Point mutations in a nanobody against a Nitrospinota glutaredoxin domain-containing protein

Target sequence: MEVSVQASSRKDVVDEGNVDSLLDGVADVYSTKSRKVIHLNIKKENPAREDVLALLMGRSGTLRAPVIKHRNTLIVGFDEETYAKVLQ

Starting nanobody (VHH): QVQLVESGGGLVQPGRSLRLSCAASGYSVSTFRSAWYRQAPGKQRELVASILGDGSTEYADSVKGRFTISRDNGKNTVYLQMNSLKPEDTAVYYCNVDNRNYWGQGTQVTVSS

The two are predicted to dock like this:
């Protein structure tokens, strides 16, 4: 299980310029904003990169926290049910 | 910033082979669609081959059975293996990602006796 916490240092900021290594090999993305969870399967839906980044980034253009990458699934934002389902 | 660098073009005789490479930075070729296009003098740029995030491929009819698109996800690089080259394949070949949003500089392929 991989857990990433966005650091407070500006050197650890993840944005559109450095996020693609995190996306390498990812098929499923779960993005939680407020109380809403959005699920996207990149491999089946073939979305534009820009649309995927819109799910991952906050208003500042940086990756929202918390972040987990487990196998081919990326989770951004916290939702207890999503964590339980994906990380079982 | 997305950057694409093509290489591998050149002058070859008909029937020979070339392998084109497109090294990407700032864009995940394992996750997203990549494609090769070509443009001959006086013609519109046309799709040659594409590979989707799921690994499925598409080819122009004129190159089916002769060209193969592939990728090395560890090197974040897309390839175009071009076999049985014909004079009609002469063109500048361009790597393209993000549905025509980002293009490489192009690499010239010339097939001539």
């Amino acid at each position: 299980m991989e857990v990433s916490v966005q650091a407070s240092s500006r050197k650890d900021v993840v944005d559109e310029g450095n996020v693609d290594s995190l996306l390498d090999g990812v098929a499923d993305v779960y993005s939680t904003k407020s109380r809403k969870v959005i699920h996207l399967n990149i491999k089946k839906e073939n979305p534009a990169r820009e649309d995927v980044l819109a799910l991952l980034m906050g208003r500042s253009g940086t990756l929202r926290a918390p972040v987990i990458k487990h196998r081919n699934t990326l989770i951004v934002g916290f939702d207890e049910e999503t964590y339980a389902k994906v990380l079982q | 910033q997305v950057q694409l660098v093509e290489s591998g073009g050149g002058l070859v005789q008909p029937g020979r082979s070339l392998r084109l490479s497109c090294a990407a930075s700032g864009y995940s070729v394992s996750t997203f669609r990549s494609a090769w296009y070509r443009q001959a003098p006086g013609k519109q740029r046309e799709l040659v081959a594409s590979i989707l995030g799921d690994g499925s491929t598409e080819y122009a009819d004129s190159v089916k059975g002769r060209f193969t698109i592939s990728r090395d996800n560890g090197k974040n690089t897309v390839y175009l293996q071009m076999n049985s080259l014909k004079p009609e394949d002469t063109a500048v070949y361009y790597c393209n990602v993000d549905n025509r949003n980002y293009w490489g500089q192009g690499t010239q392929v010339t097939v001539s006796s």

The site, on a glutaredoxin domain-containing protein from a Nitrospinota bacterium, spans helices and loops. There the target presents hydrophobic Leu23, Ile42 and Val52 alongside acidic Asp20 and Asp24, basic Lys43 and Arg49, and polar Asn46. The starting binder engages it through all three complementarity-determining regions (CDRs), chiefly CDR1. Numbering is sequential along each chain and follows no antibody scheme. All structures and binding outcomes here come from prediction, not measurement. Each mutant is made from, and compared with, the best design so far.

1. The CDR1 mutation p.Phe32Tyr is expected to hurt binding greatly. Binder Phe32 rests against target Leu23, Ile42, Arg49 and Val52, whereas the mutant cannot be placed reliably. The added hydroxyl probably fits poorly in this largely nonpolar setting.

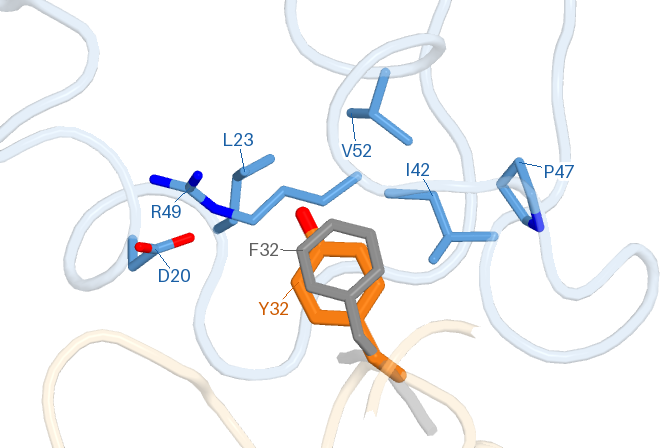
The p.Phe32Tyr site, with the old side chain gray, the new one orange, and target Asp20, Leu23, Ile42, Pro47, Arg49 and Val52 blue. These views use one predicted model apiece and draw its polar contacts as dashes; a bond that most other predictions lack is treated as absent in the text.

2. At the same position, p.Phe32Gln is also expected to hurt badly. No dependable complex emerges. A flexible, polar amide is presumably a poor substitute for the phenyl ring against the target's hydrophobic side chains.

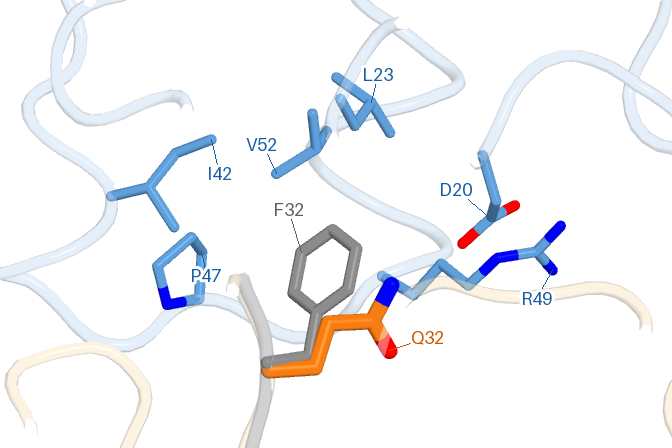
The p.Phe32Gln mutant laid onto the earlier design's pose, with target Asp20, Leu23, Ile42, Pro47, Arg49 and Val52.

3. Also in CDR1, p.Ser28Asn is expected to hurt. The serine lies against target Asp20, bonds to it through the binder backbone, and hydrogen-bonds to target Asp24. The mutant's placement is uncertain; the longer side chain may not fit so close to these residues.

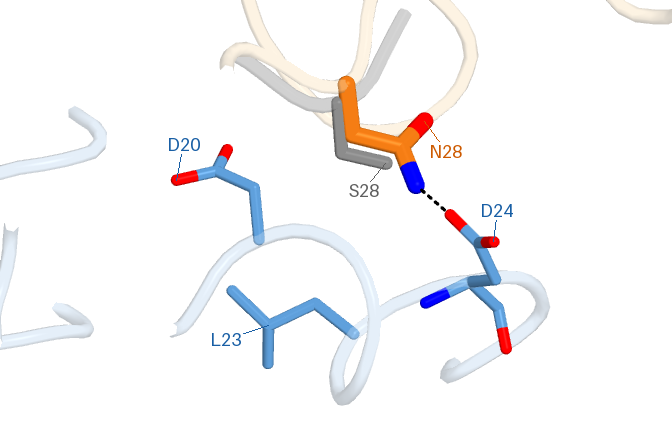
Mutation p.Ser28Asn beside target Asp20, Leu23 and Asp24.

4. In CDR2, p.Gly53Asn is expected to help. Glycine offers only a backbone hydrogen bond to target Lys43. Asparagine keeps it, adds a backbone bond to target Asn46, and lies against target Ile42 and Asn46. Its amide also bonds to the target backbone at Ile42 and Pro47, plausibly anchoring the loop. Elsewhere, binder Thr31 and Asp98 gain bonds to the target backbone at Gly25 and Glu50, respectively. The mutation is carried forward.

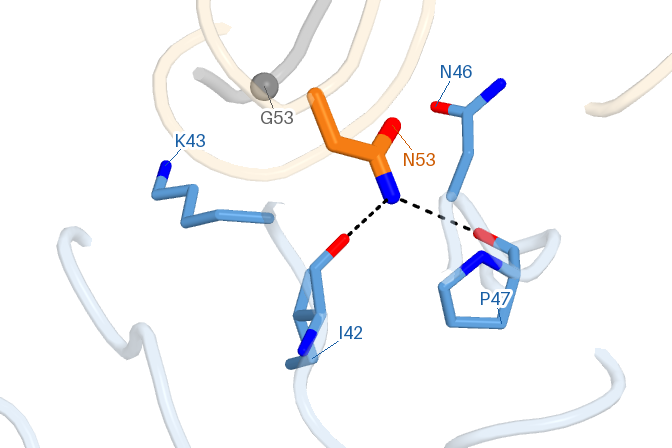
Mutation p.Gly53Asn with target Ile42, Lys43, Asn46 and Pro47.

5. The neighbouring mutation p.Asp54Ala is expected to make little difference and is not kept. Both side chains contact target Lys43, suggesting that the negative charge contributes little despite the nearby lysine.

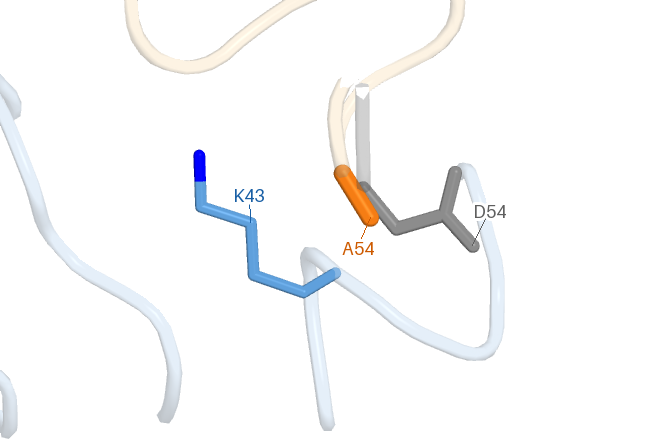
Mutation p.Asp54Ala beside target Lys43.

6. The CDR2 mutation p.Leu52Arg is expected to hurt severely. The leucine only grazes target Asn46, so that contact hardly explains why the mutant lacks a reliable pose. A long cationic side chain may be hard to accommodate here.

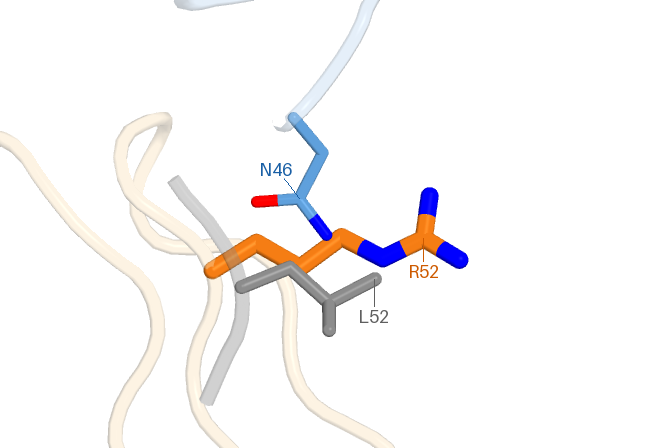
Mutation p.Leu52Arg beside target Asn46.

7. Back in CDR1, p.Thr31Ile is expected to help. Threonine hydrogen-bonds to the target backbone at Leu23 and Gly25 and touches target Ile42; isoleucine instead sits against target Asp20 and Leu23. Binder Ser28 also loses its bond to target Asp24. Better nonpolar packing apparently outweighs the lost hydrogen bonds, and this mutant becomes the best design so far.

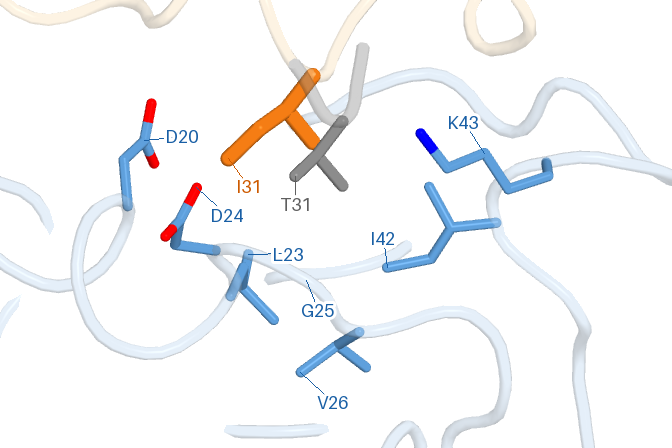
Mutation p.Thr31Ile among target Asp20, Leu23, Asp24, Gly25, Val26, Ile42 and Lys43.

8. In CDR2, p.Asn53Ile is expected to hurt greatly. Isoleucine cannot reproduce the amide's hydrogen bonds to the target backbone at Ile42 and Pro47, and the modelled complex becomes unreliable. This suggests that asparagine does more here than fill space.

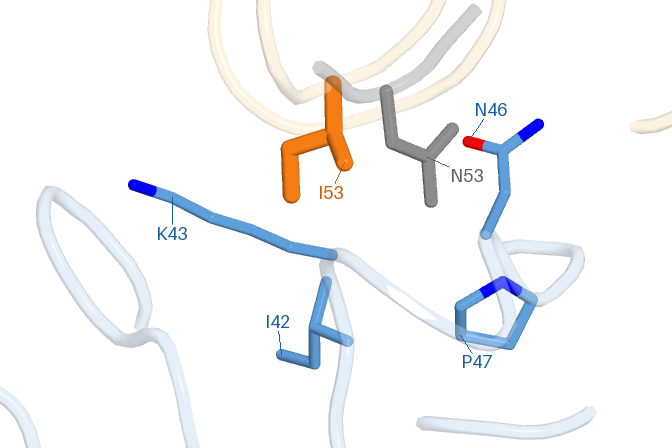
Mutation p.Asn53Ile with target Ile42, Lys43, Asn46 and Pro47.

9. No appreciable change is expected from p.Asn101Ile in CDR3. A hydrogen bond to target Glu50 gives way to a glancing contact, so the bond seems dispensable. Binder Asn101 stays.

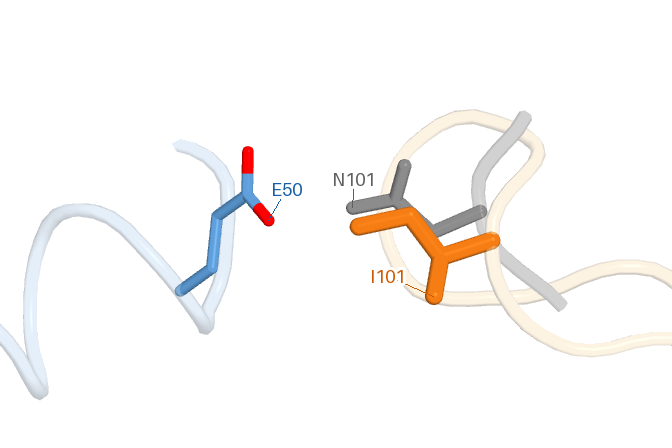
Mutation p.Asn101Ile beside target Glu50.

10. The mutation p.Ile31Phe is expected to hurt substantially. Isoleucine fits against target Asp20 and Leu23, but the phenylalanine mutant has no trustworthy placement. Hydrophobicity alone appears insufficient, and the rigid ring is probably too large.

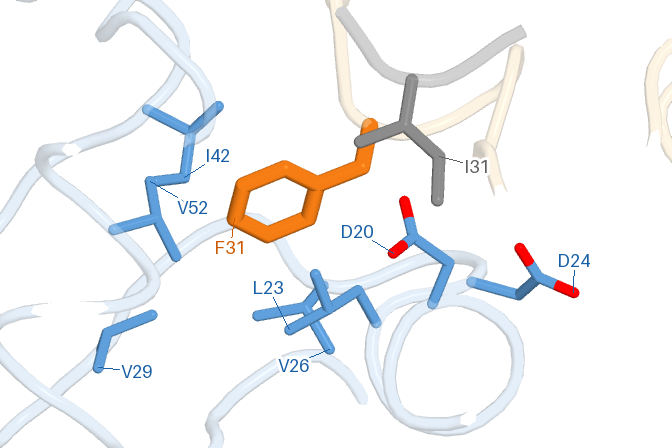
Mutation p.Ile31Phe among target Asp20, Leu23, Asp24, Val26, Val29, Ile42 and Val52.

11. Early in CDR1, p.Gly26Thr is expected to help. In the best design so far, the glycine only brushes target Arg49, whereas threonine settles against Gly17 in a target loop. A side chain here likely extends the interface to a spot that glycine cannot reach. The mutation is retained alongside binder Ile31 and Asn53.

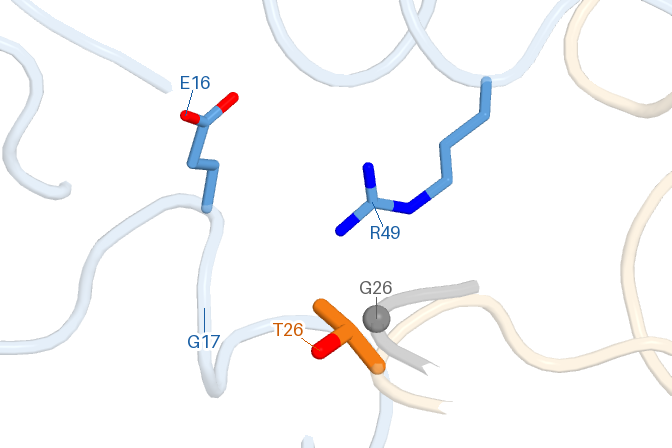
Mutation p.Gly26Thr with target Glu16, Gly17 and Arg49.

12. Predicted binding is about the same with p.Asp54Ser, which is not adopted. Contact with target Lys43 becomes marginal, again suggesting that little depends on the aspartate's interaction with it.

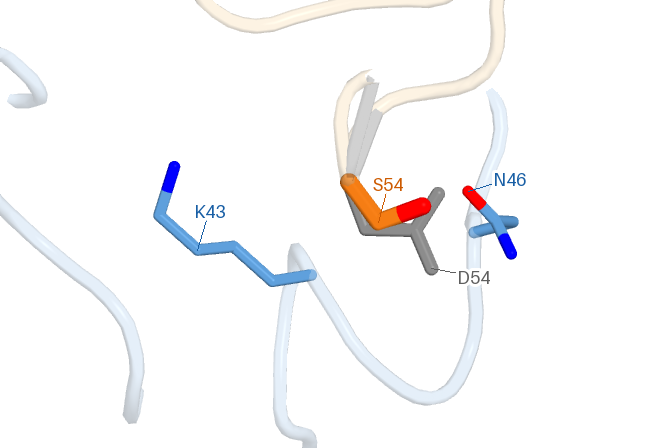
Mutation p.Asp54Ser beside target Lys43 and Asn46.

13. Repeated in the best design so far, p.Phe32Tyr is again expected to hurt greatly. The phenyl ring now contacts target Leu23, Arg49 and Val52, and adding a hydroxyl once more leaves the pose uncertain. The retained mutations do not appear to have made room for it.

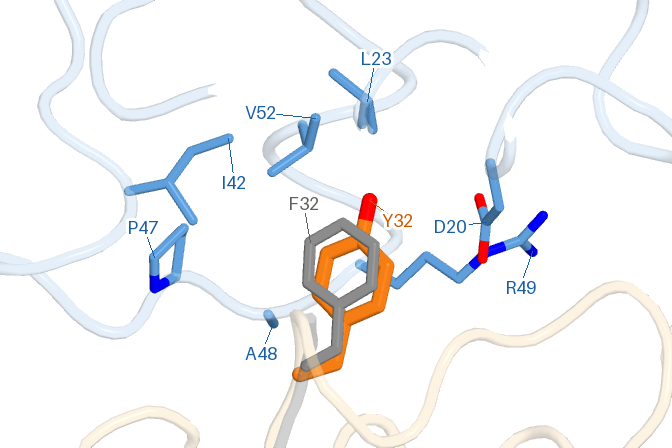
Mutation p.Phe32Tyr among target Asp20, Leu23, Ile42, Pro47, Ala48, Arg49 and Val52.

14. The mutation p.Ser28Asp is expected to hurt severely. The serine is held against target Asp20 with a backbone hydrogen bond, while the mutant yields no credible complex. Repulsion between carboxylates could explain a larger penalty than that of the similarly sized but neutral asparagine.

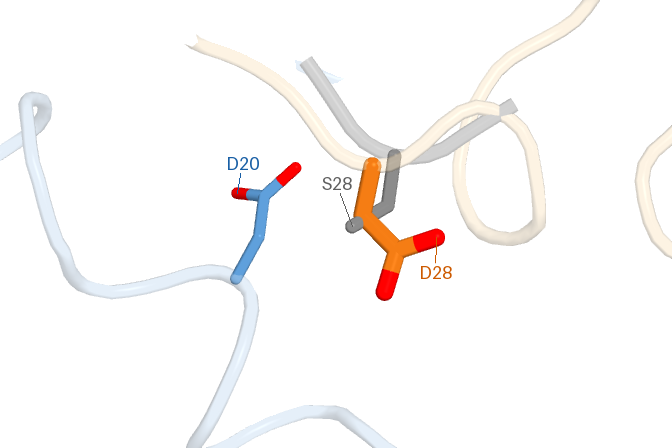
The p.Ser28Asp mutant laid onto the earlier design's pose, with target Asp20.

15. In CDR2, p.Asp54Thr is expected to hurt badly. Contact with target Lys43 fades, but that also happens harmlessly with serine. Here binder Asn53 additionally loses its packing against target Ile42 and its bond to the backbone of target Pro47. Unlike aspartate, alanine and serine, threonine branches at the beta carbon, which may distort the loop and displace its neighbour.

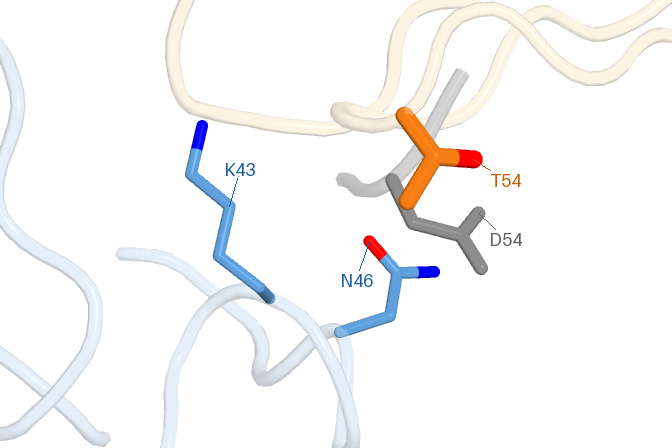
Mutation p.Asp54Thr beside target Lys43 and Asn46.

16. The CDR3 mutation p.Asn99Ser is expected to be neutral and is set aside. Either residue merely skims target Ala48, so shortening the side chain seems to cost little.

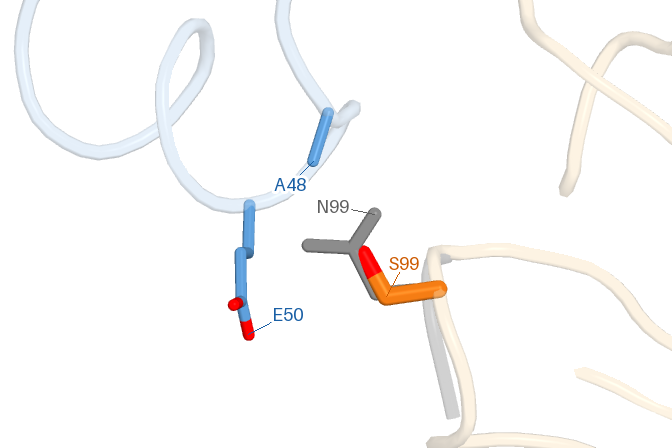
Mutation p.Asn99Ser with target Ala48 and Glu50.

17. In CDR1, p.Tyr27His is expected to hurt greatly. The tyrosine lies against target Arg49, and the mutant cannot be positioned with confidence. Histidine's smaller, less electron-rich ring is probably a poorer partner for arginine.

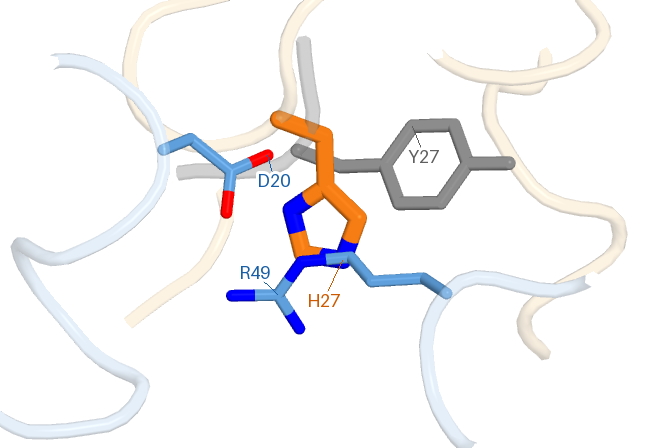
Mutation p.Tyr27His with target Asp20 and Arg49.

18. Little change is expected from p.Ser28Thr. Threonine preserves the packing and backbone bond to target Asp20 and adds a side-chain hydrogen bond to it, without evident benefit. Either small hydroxyl residue seems to suit the position, and serine remains.

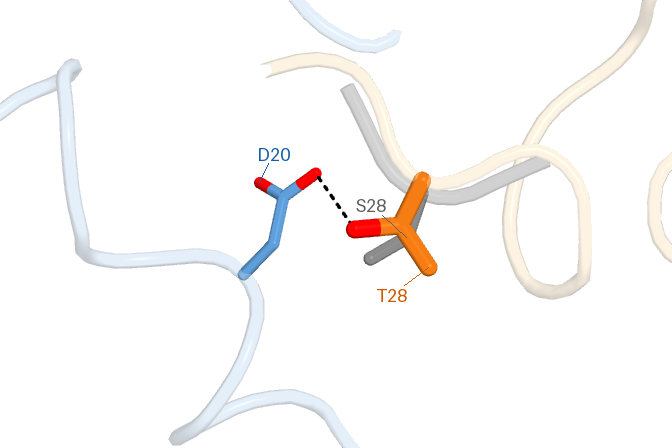
Mutation p.Ser28Thr beside target Asp20.

19. The mutation p.Asn101Gln is expected neither to help nor to hurt, and is not kept. The longer amide loses the hydrogen bond to target Glu50 and scarcely contacts it. As with isoleucine, the loss appears unimportant.

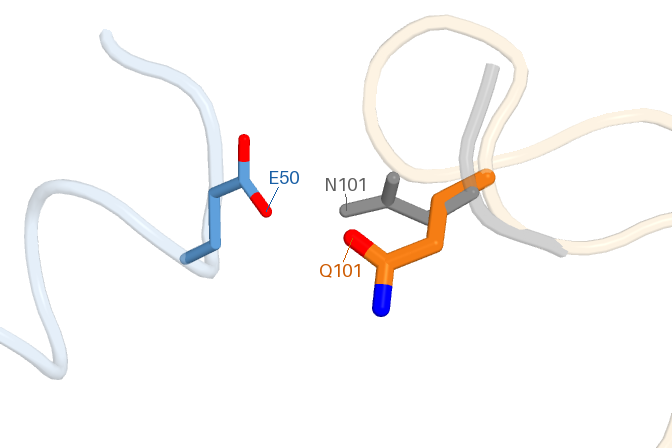
Mutation p.Asn101Gln beside target Glu50.

The best design overall carries p.Gly26Thr/p.Thr31Ile/p.Gly53Asn. It is predicted to bind far better than the starting nanobody, and its interface is modelled with confidence.

Final sequence: QVQLVESGGGLVQPGRSLRLSCAASTYSVSIFRSAWYRQAPGKQRELVASILNDGSTEYADSVKGRFTISRDNGKNTVYLQMNSLKPEDTAVYYCNVDNRNYWGQGTQVTVSS

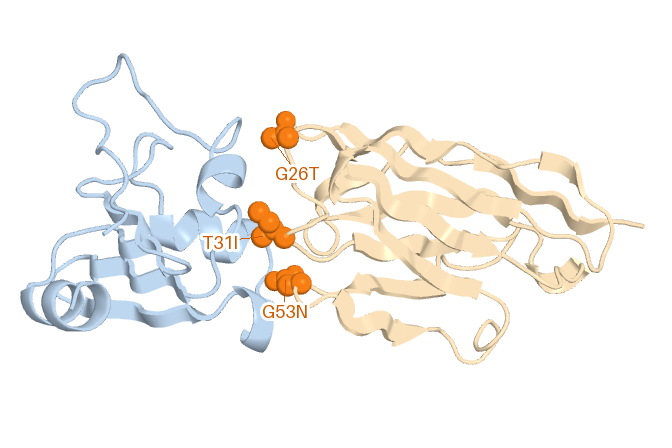
The whole final complex, with the target pale blue, the binder pale orange, and side chains that differ from the start as orange spheres.

Against this target, the predictions favor a closely fitted CDR1. Binder Phe32 covers target Leu23, Arg49 and Val52, and binder Tyr27 offers a large aromatic ring to the same arginine. A medium aliphatic side chain, binder Ile31, suits target Leu23. Binder position 28 prefers serine or threonine beside target Asp20, and binder Thr26 reaches target Gly17. In CDR2, the favored anchor is Asn53, whose amide bonds to the target backbone. CDR3 Asp98 also bonds to that backbone, at target Arg49 and Glu50, although no mutant tests its importance. Binder positions 99 and 101 tolerate the substitutions tried, and position 54 accepts aspartate, alanine or serine.

On the binder, the predictions disfavor polar groups at 32, phenylalanine at 31, histidine at 27, and asparagine or especially aspartate at 28. In CDR2 they argue against arginine at 52, isoleucine at 53 and threonine at 54.